A protein surface that mixes nonpolar side chains with charges and exposed backbone poses a chemical problem: a binder must cover the greasy patches while finding partners for the polar groups it shields from water. Here that surface belonged to single-stranded DNA-binding protein B from Bacillus subtilis.

Target sequence: MFNQVMLVGRLTKDPDLRYTSAGAAVAHVTLAVNRSFKNASGEIEADYVNCTLWRKTAENTALYCQKGSLVGVSGRIQTRSYENEEGVNVYVTEVLADTVRFMDPKPREKAAD

The binder was an 82-residue helical minibinder, and it began without a reliably predicted position on the target.

Starting sequence: SRQAVKDMRQEMKDFRANYVINVRNFLIVGNRYVKEGYKEDKGRGDYILKEMKLLEAEFKETHEATRAEMEAMLAALIAAAQ

Co-folded model of the target and the binder:
């Protein structure tokens, strides 16, 4: 009934923008999301969350973001599975993004060396 | 059934309570992140906090839409129990 995710994190690599055969833009990104607490060693660990973006959101993220960009994501958990070449079911959990907020100031300022 | 109505009421109470806690934590963490990470760049810090508040507004809209759906489900459960 309820499936909502809100994340703030940094891209682990440049967005991977692609287009489906129907022409819809899609991008797959991975966010490094710091935990709100320290571990026993006093260090803050990160969770690495796969996100899928569609259409205008995908295009804008690819246009304005790169590895290390700070973004906010609002979306939902989506799961899927496939059988690998060894006959083992592989389960994938990802965030399907509804909104992406670009939390770094304009990328050209960052890219201006 | 009447137990289904009771369970839905409890779920709605928990849903609201969890939302309030999560939004408070997000705002506290967000303000701390900006203060500690951007104290020498107030303009960038203010921009980040503004975007965090806009993200929270998207989350609020979804929460309210879901609450309305839960209210409709509760009404249907009440009607079915009569």
């Amino acid at each position: 009934m309820f499936n909502q995710v809100m994340l703030v994190g940094r891209l682990t690599k440049d967005p991977d923008l692609r287009y489906t055969s129907a022409g819809a833009a899609v991008a797959h990104v991975t966010l490094a999301v710091n935990r709100s607490f320290k571990n026993a060693s006093g260090e803050i660990e990160a969770d690495y969350v796969n996100c899928t973006l569609w259409r205008k959101t995908a295009e804008n993220t690819a246009l304005y973001c790169q590895k290390g960009s700070l973004v906010g994501v609002s979306g939902r958990i989506q799961t899927r599975s496939y059988e690998n070449e060894e006959g083992v079911n592989v389960y994938v959990t990802e965030v399907l993004a509804d909104t992406v907020r670009f939390m770094d100031p304009k990328p050209r300022e960052k890219a201006a060396d | 059934s009447r137990q289904a109505v009771k369970d839905m009421r409890q779920e709605m109470k928990d849903f609201r309570a969890n939302y309030v806690i999560n939004v408070r934590n997000f705002l506290i963490v967000g303000n701390r992140y900006v203060k500690e990470g951007y104290k020498e760049d107030k303009g960038r810090g203010d921009y980040i906090l503004k975007e965090m508040k806009l993200l929270e507004a998207e989350f609020k809209e979804t929460h309210e839409a879901t609450r309305a759906e839960m209210e409709a489900m509760l009404a249907a459960l009440i009607a079915a129990a009569q």

All structures and binding effects described here were predicted by computation, not measured in experiments. Each design was made from, and compared with, the best sequence so far, called the baseline.

## Design 1

The changes E51Q, T66N and A76E all fell in the binder's second helix, whose starting contacts were unknown. The design ranked lower. Its placement stayed uncertain, leaving no structural explanation.

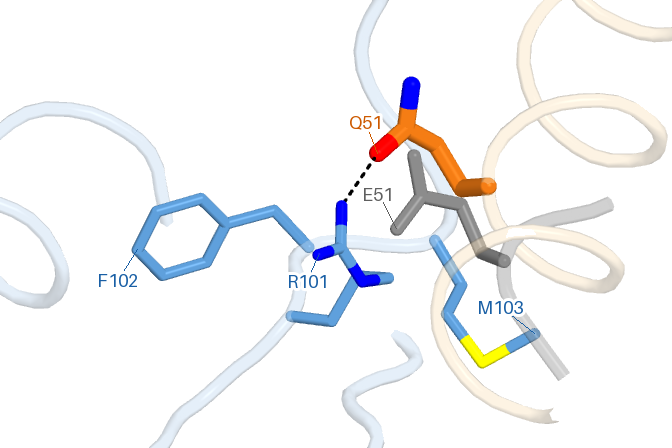
Binder change E51Q beside target R101, F102 and M103, with the old side chain gray, the new one orange and target residues blue. Each close-up shows one of several predicted models, with close polar atoms joined by dashes; some don't hold up in repeat predictions, and the text doesn't count them.

## Design 2

N22E added a charge to the first helix while E51Q removed one from the second; neither original residue had known partners. The ranking hardly moved, and no dependable binding geometry emerged.

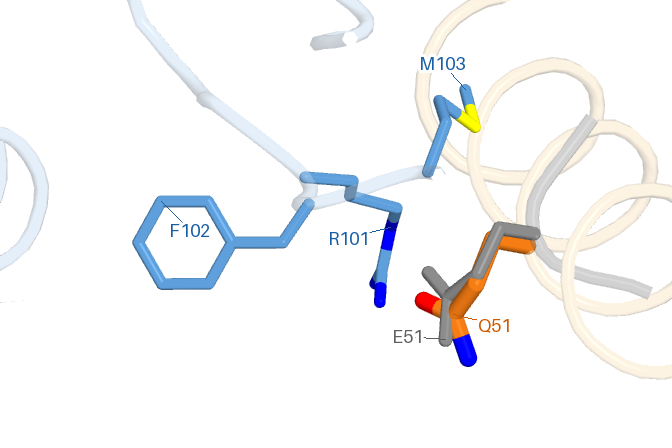
E51Q with target R101, F102 and M103.

## Design 3

Three aromatic residues with unknown contacts were replaced: F15Y and Y33W in the first helix and Y47N in the second. Predicted binding was essentially unchanged, and the interface remained unresolved.

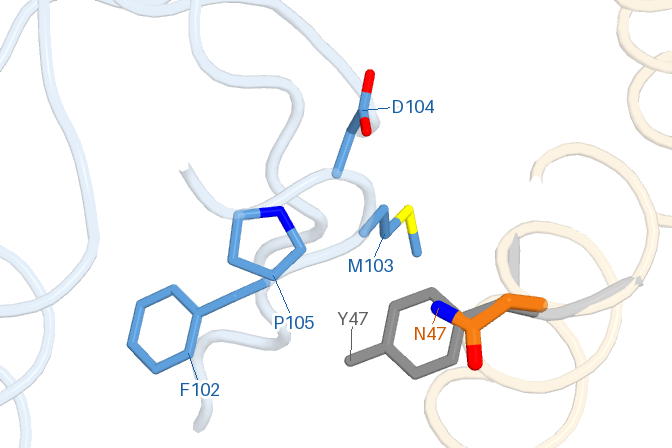
Y47N beside target F102 through P105.

## Design 4

F15Y was combined with L55N and T62Q in the second helix, again without known starting contacts. Together they were predicted to weaken binding. Losing leucine's nonpolar surface may have mattered, but there was no reliable complex to check this against.

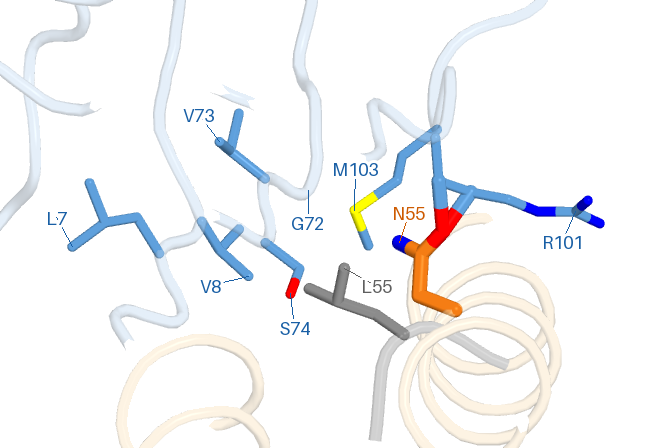
L55N among target V8, G72, V73, S74 and R101.

## Design 5

R44Y, E51Y and E58R replaced three charged residues of the second helix, their partners still undefined. This design ranked lower, so the starting sequence remained the baseline. With placement still uncertain, the effects of the tyrosines and the charge reversal could not be separated.

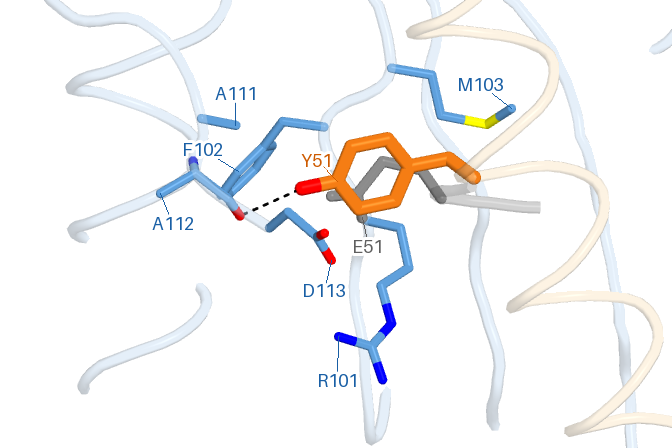
E51Y near target R101, F102 and M103.

## Design 6

N22E and E51Q returned alongside E58D, which shortened an acidic side chain; none of the old residues had assignable contacts. The design ranked slightly higher and became the baseline, carrying all three changes forward.

A defined interface now appeared. Binder D58 formed a salt bridge with target R101 and a hydrogen bond with target T99, against which it also rested. Binder Q51 lay against target M103, while E22 found no consistent partner. Only E58D distinguished this sequence from design 2, suggesting that aspartate positioned the charge better in this background.

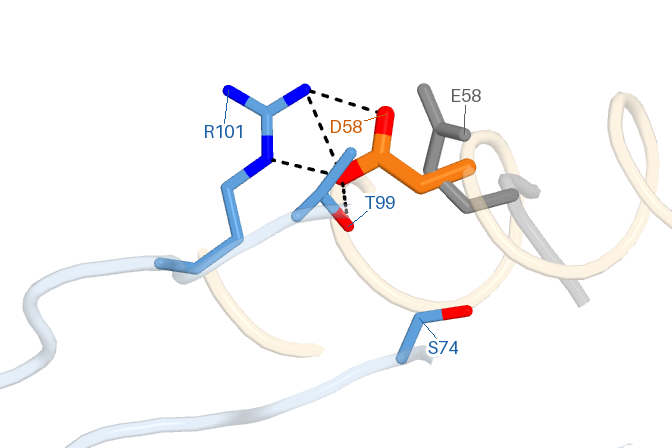
E58D with target S74, T99 and R101.

## Design 7

Y33L removed a ring that lay against target L70, and E56Y replaced a second-helix glutamate that grazed target M6. The result ranked about level with the baseline. The binder's placement became uncertain, so neither new side chain could be assigned a partner.

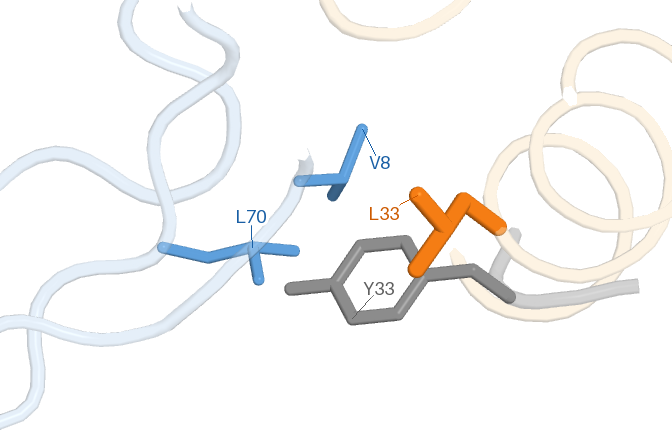
Y33L near target V8 and L70, with the old binder superimposed on the new pose.

## Design 8

D58L removed the acid that engaged target T99 and R101, while T62R replaced a threonine touching target Q4. The pair was predicted to impair binding, and the interface lost definition. Loss of the salt bridge was a plausible cause, although the added arginine could also have contributed.

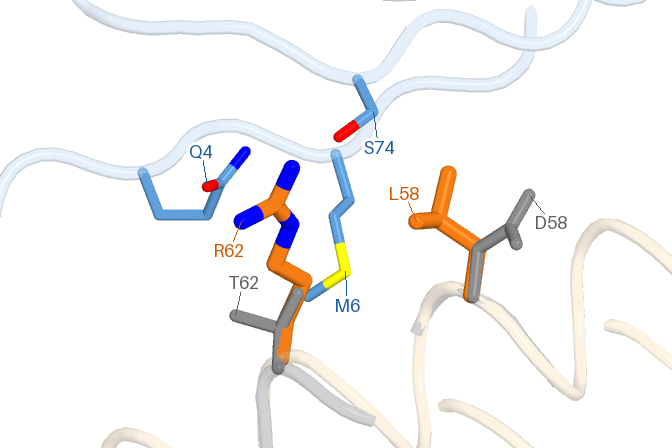
T62R and D58L near target Q4, M6 and S74, with the old binder overlaid on the new pose.

## Design 9

E22N restored the original asparagine, and A81L altered the end of the second helix. Neither old residue touched the target consistently. Predicted binding stayed about the same.

The replacements also lacked steady partners, which probably explained the indifference. Contacts appeared elsewhere, including binder E11 with target F2, without lifting the rank.

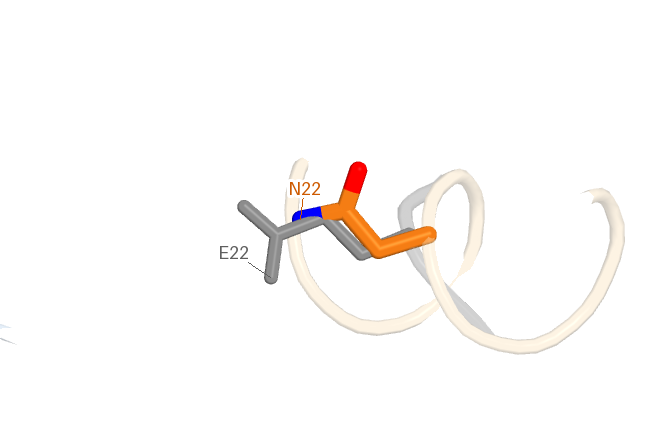
E22N, with no target residue close enough to be drawn.

## Design 10

F15H replaced a ring that contacted target F2. In the second helix, F59V shrank one that covered target Q4, V5 and M6. The design ranked much like the baseline.

Binder H15 still met target F2. V59 kept the backbone hydrogen bond to target Q4, but its packing narrowed to target M6. Because a backbone bond does not require a particular side chain, its survival may have helped the binder tolerate valine.

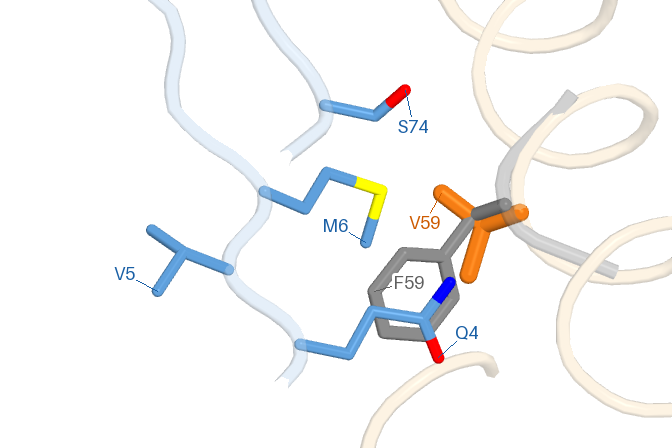
F59V beside target Q4, V5, M6 and S74.

## Design 11

M8L changed a first-helix contact with target M1, and D58E lengthened the acid paired with target T99 and R101. There was little difference in rank, although the binder could no longer be placed reliably. Keeping the negative charge may have been enough here, so any advantage of aspartate appeared small or dependent on context.

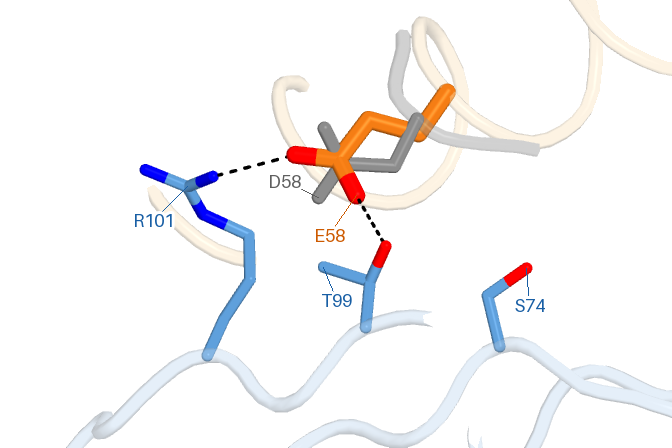
D58E with target S74, T99 and R101.

## Design 12

R44H replaced an arginine that formed a salt bridge with target D104 and leaned on target P105. T62H replaced the threonine against target Q4. The changes were predicted to strengthen binding slightly, and both entered the baseline.

Binder H44 hydrogen-bonded to target D104 and the backbone of target M103, while nestling against target D104 and P105. H62 only brushed target Q4, G75 and D98. The compact histidine at position 44 may have suited that loop, but neither change was tested alone.

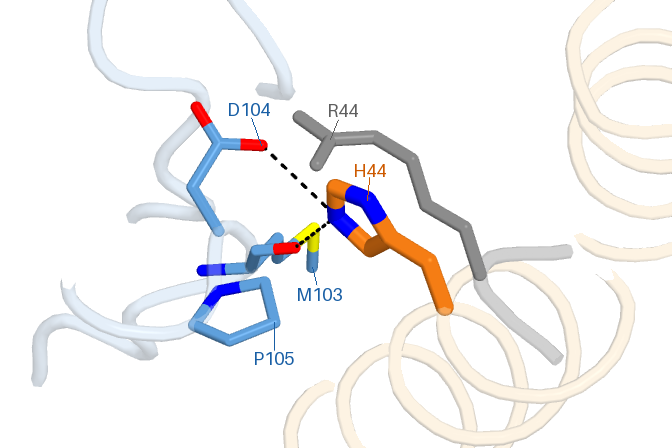
R44H beside target M103, D104 and P105.

## Design 13

H44R and H62T reversed those changes, removing the histidine bonded to the target's M103–P105 loop and the one skimming target Q4. E69I replaced a second-helix residue with no regular partner. The ranking was about even, and the baseline kept its histidines.

Binder R44 regained its salt bridge, T62 again met target Q4, and I69 just reached target M1. The two sets of contacts seemed nearly interchangeable, though I69 complicated the comparison.

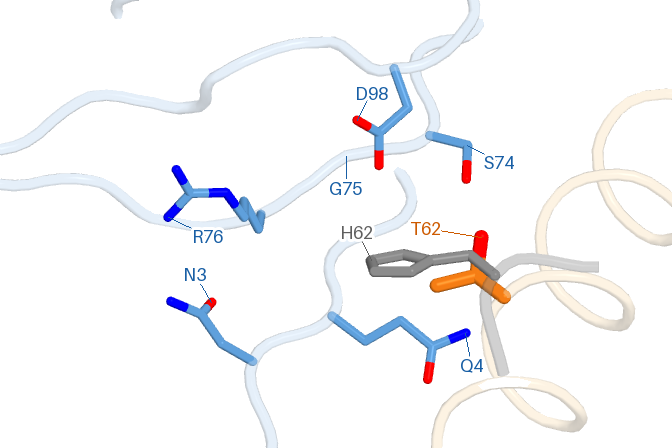
H62T near target Q4, G75, R76 and D98.

## Design 14

H44R again removed the loop-binding histidine, this time with A76E at a position lacking steady target contact. Predicted binding showed no appreciable shift.

Binder R44 rested on target P105, and E76 remained unengaged. Elsewhere, binder H62 gained a hydrogen bond to target R76 and binder Y47 gained one to the backbone of target D104, while D58 lost its bond to target T99. These gains and losses may have balanced.

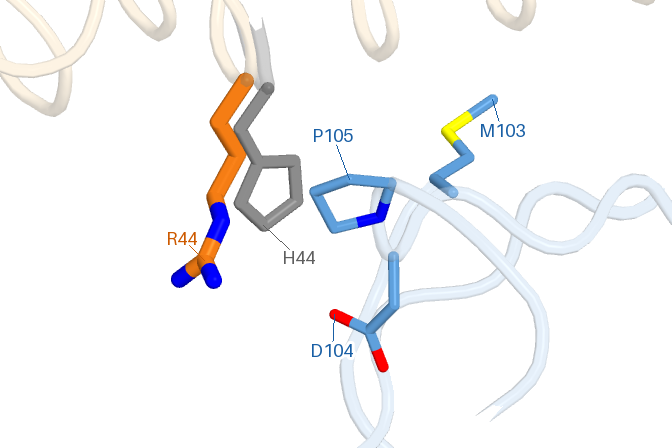
H44R with target M103, D104 and P105.

## Design 15

I48W enlarged a second-helix residue lying against target L70 and M103, and D58G removed the side chain that held target T99 and R101. The design ranked far lower and had no dependable placement.

Tryptophan may have crowded the interface, while glycine gave up the salt bridge and may have loosened the helix. Either change, or both, could have been responsible.

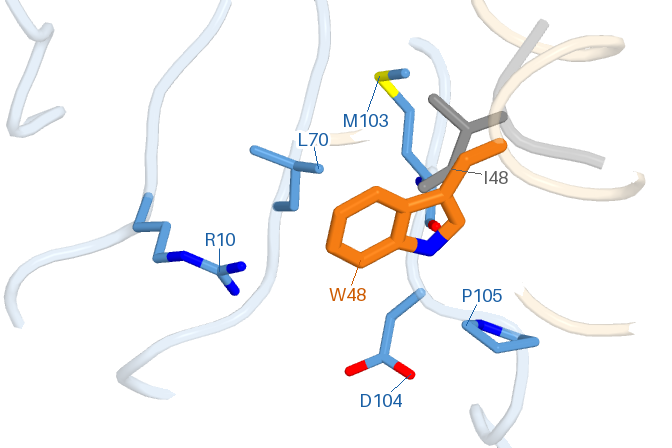
I48W among target R10, L70 and M103 through P105.

## Design 16

E56I replaced a glutamate that had no consistent partner in this baseline. H62E replaced the histidine lightly touching target Q4, G75 and D98. The pair was predicted to improve binding greatly, and this design became the baseline.

Binder I56 packed against target M6, whereas E62 only grazed target Q4. The first helix also gained contacts: binder E11 hydrogen-bonded to the backbone of target F2, F15 met target N3, and E22 met target V5. Hydrogen bonds to target R10 and the backbone of target M103 were lost.

Isoleucine probably offered methionine a better nonpolar neighbor. Glutamate may have suited the nearby positive charge of target R76, although no salt bridge was seen. The credit could not be divided between the changes.

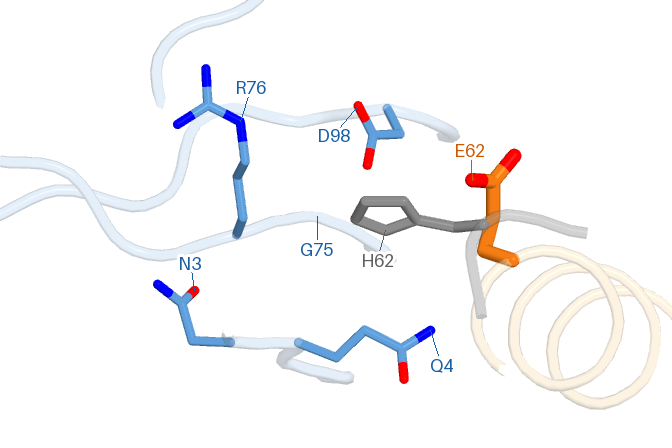
H62E near target N3, Q4, G75, R76 and D98.

## What the predictions favored

Design 16 was the best overall. It carried N22E, R44H, E51Q, E56I, E58D and T62E, ranked far higher than the start, and had a confidently predicted interface.

Final sequence: SRQAVKDMRQEMKDFRANYVIEVRNFLIVGNRYVKEGYKEDKGHGDYILKQMKLLIADFKEEHEATRAEMEAMLAALIAAAQ

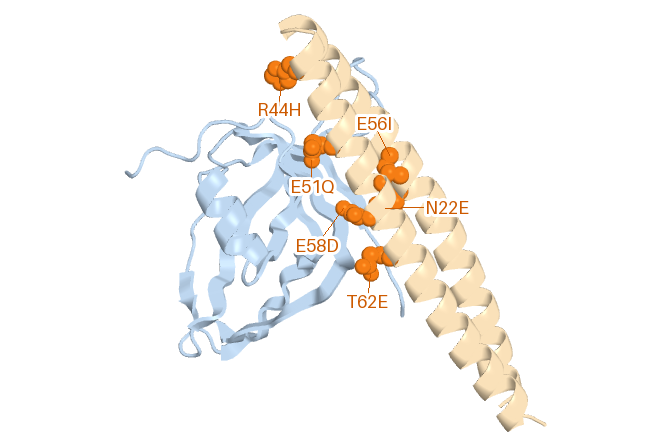
The whole final complex, with the target pale blue, the binder pale orange and side chains that differ from the start shown as orange spheres.

The predictions favored a nonpolar center over the target's strands. Binder F26, L55, I56 and F59 surrounded target M6, while binder V29 and Y33 covered target V8. On either side, binder F15, T66, M70 and M73 gathered around target F2, and binder Y47, Q51 and M52 met target M103. Many of these positions were never varied, so their roles rested on the modelled structure alone. Smaller residues were tolerated at 15 and 59.

Around that center, the favored design supplied polar partners: D58 for target R101, N25 and R32 for the loop at target S36, and E11 and E22 for the backbone of target F2 and M6. Binder position 44 accepted histidine or arginine, and isoleucine at 56 with glutamate at 62 gave the largest predicted gain.

The clearest thing to avoid was losing the acid at binder position 58, since every design with arginine, leucine or glycine there ranked lower, though each carried other changes. With less support, also from combined changes, the predictions argued against a polar residue at 55 or a bulky ring at 48.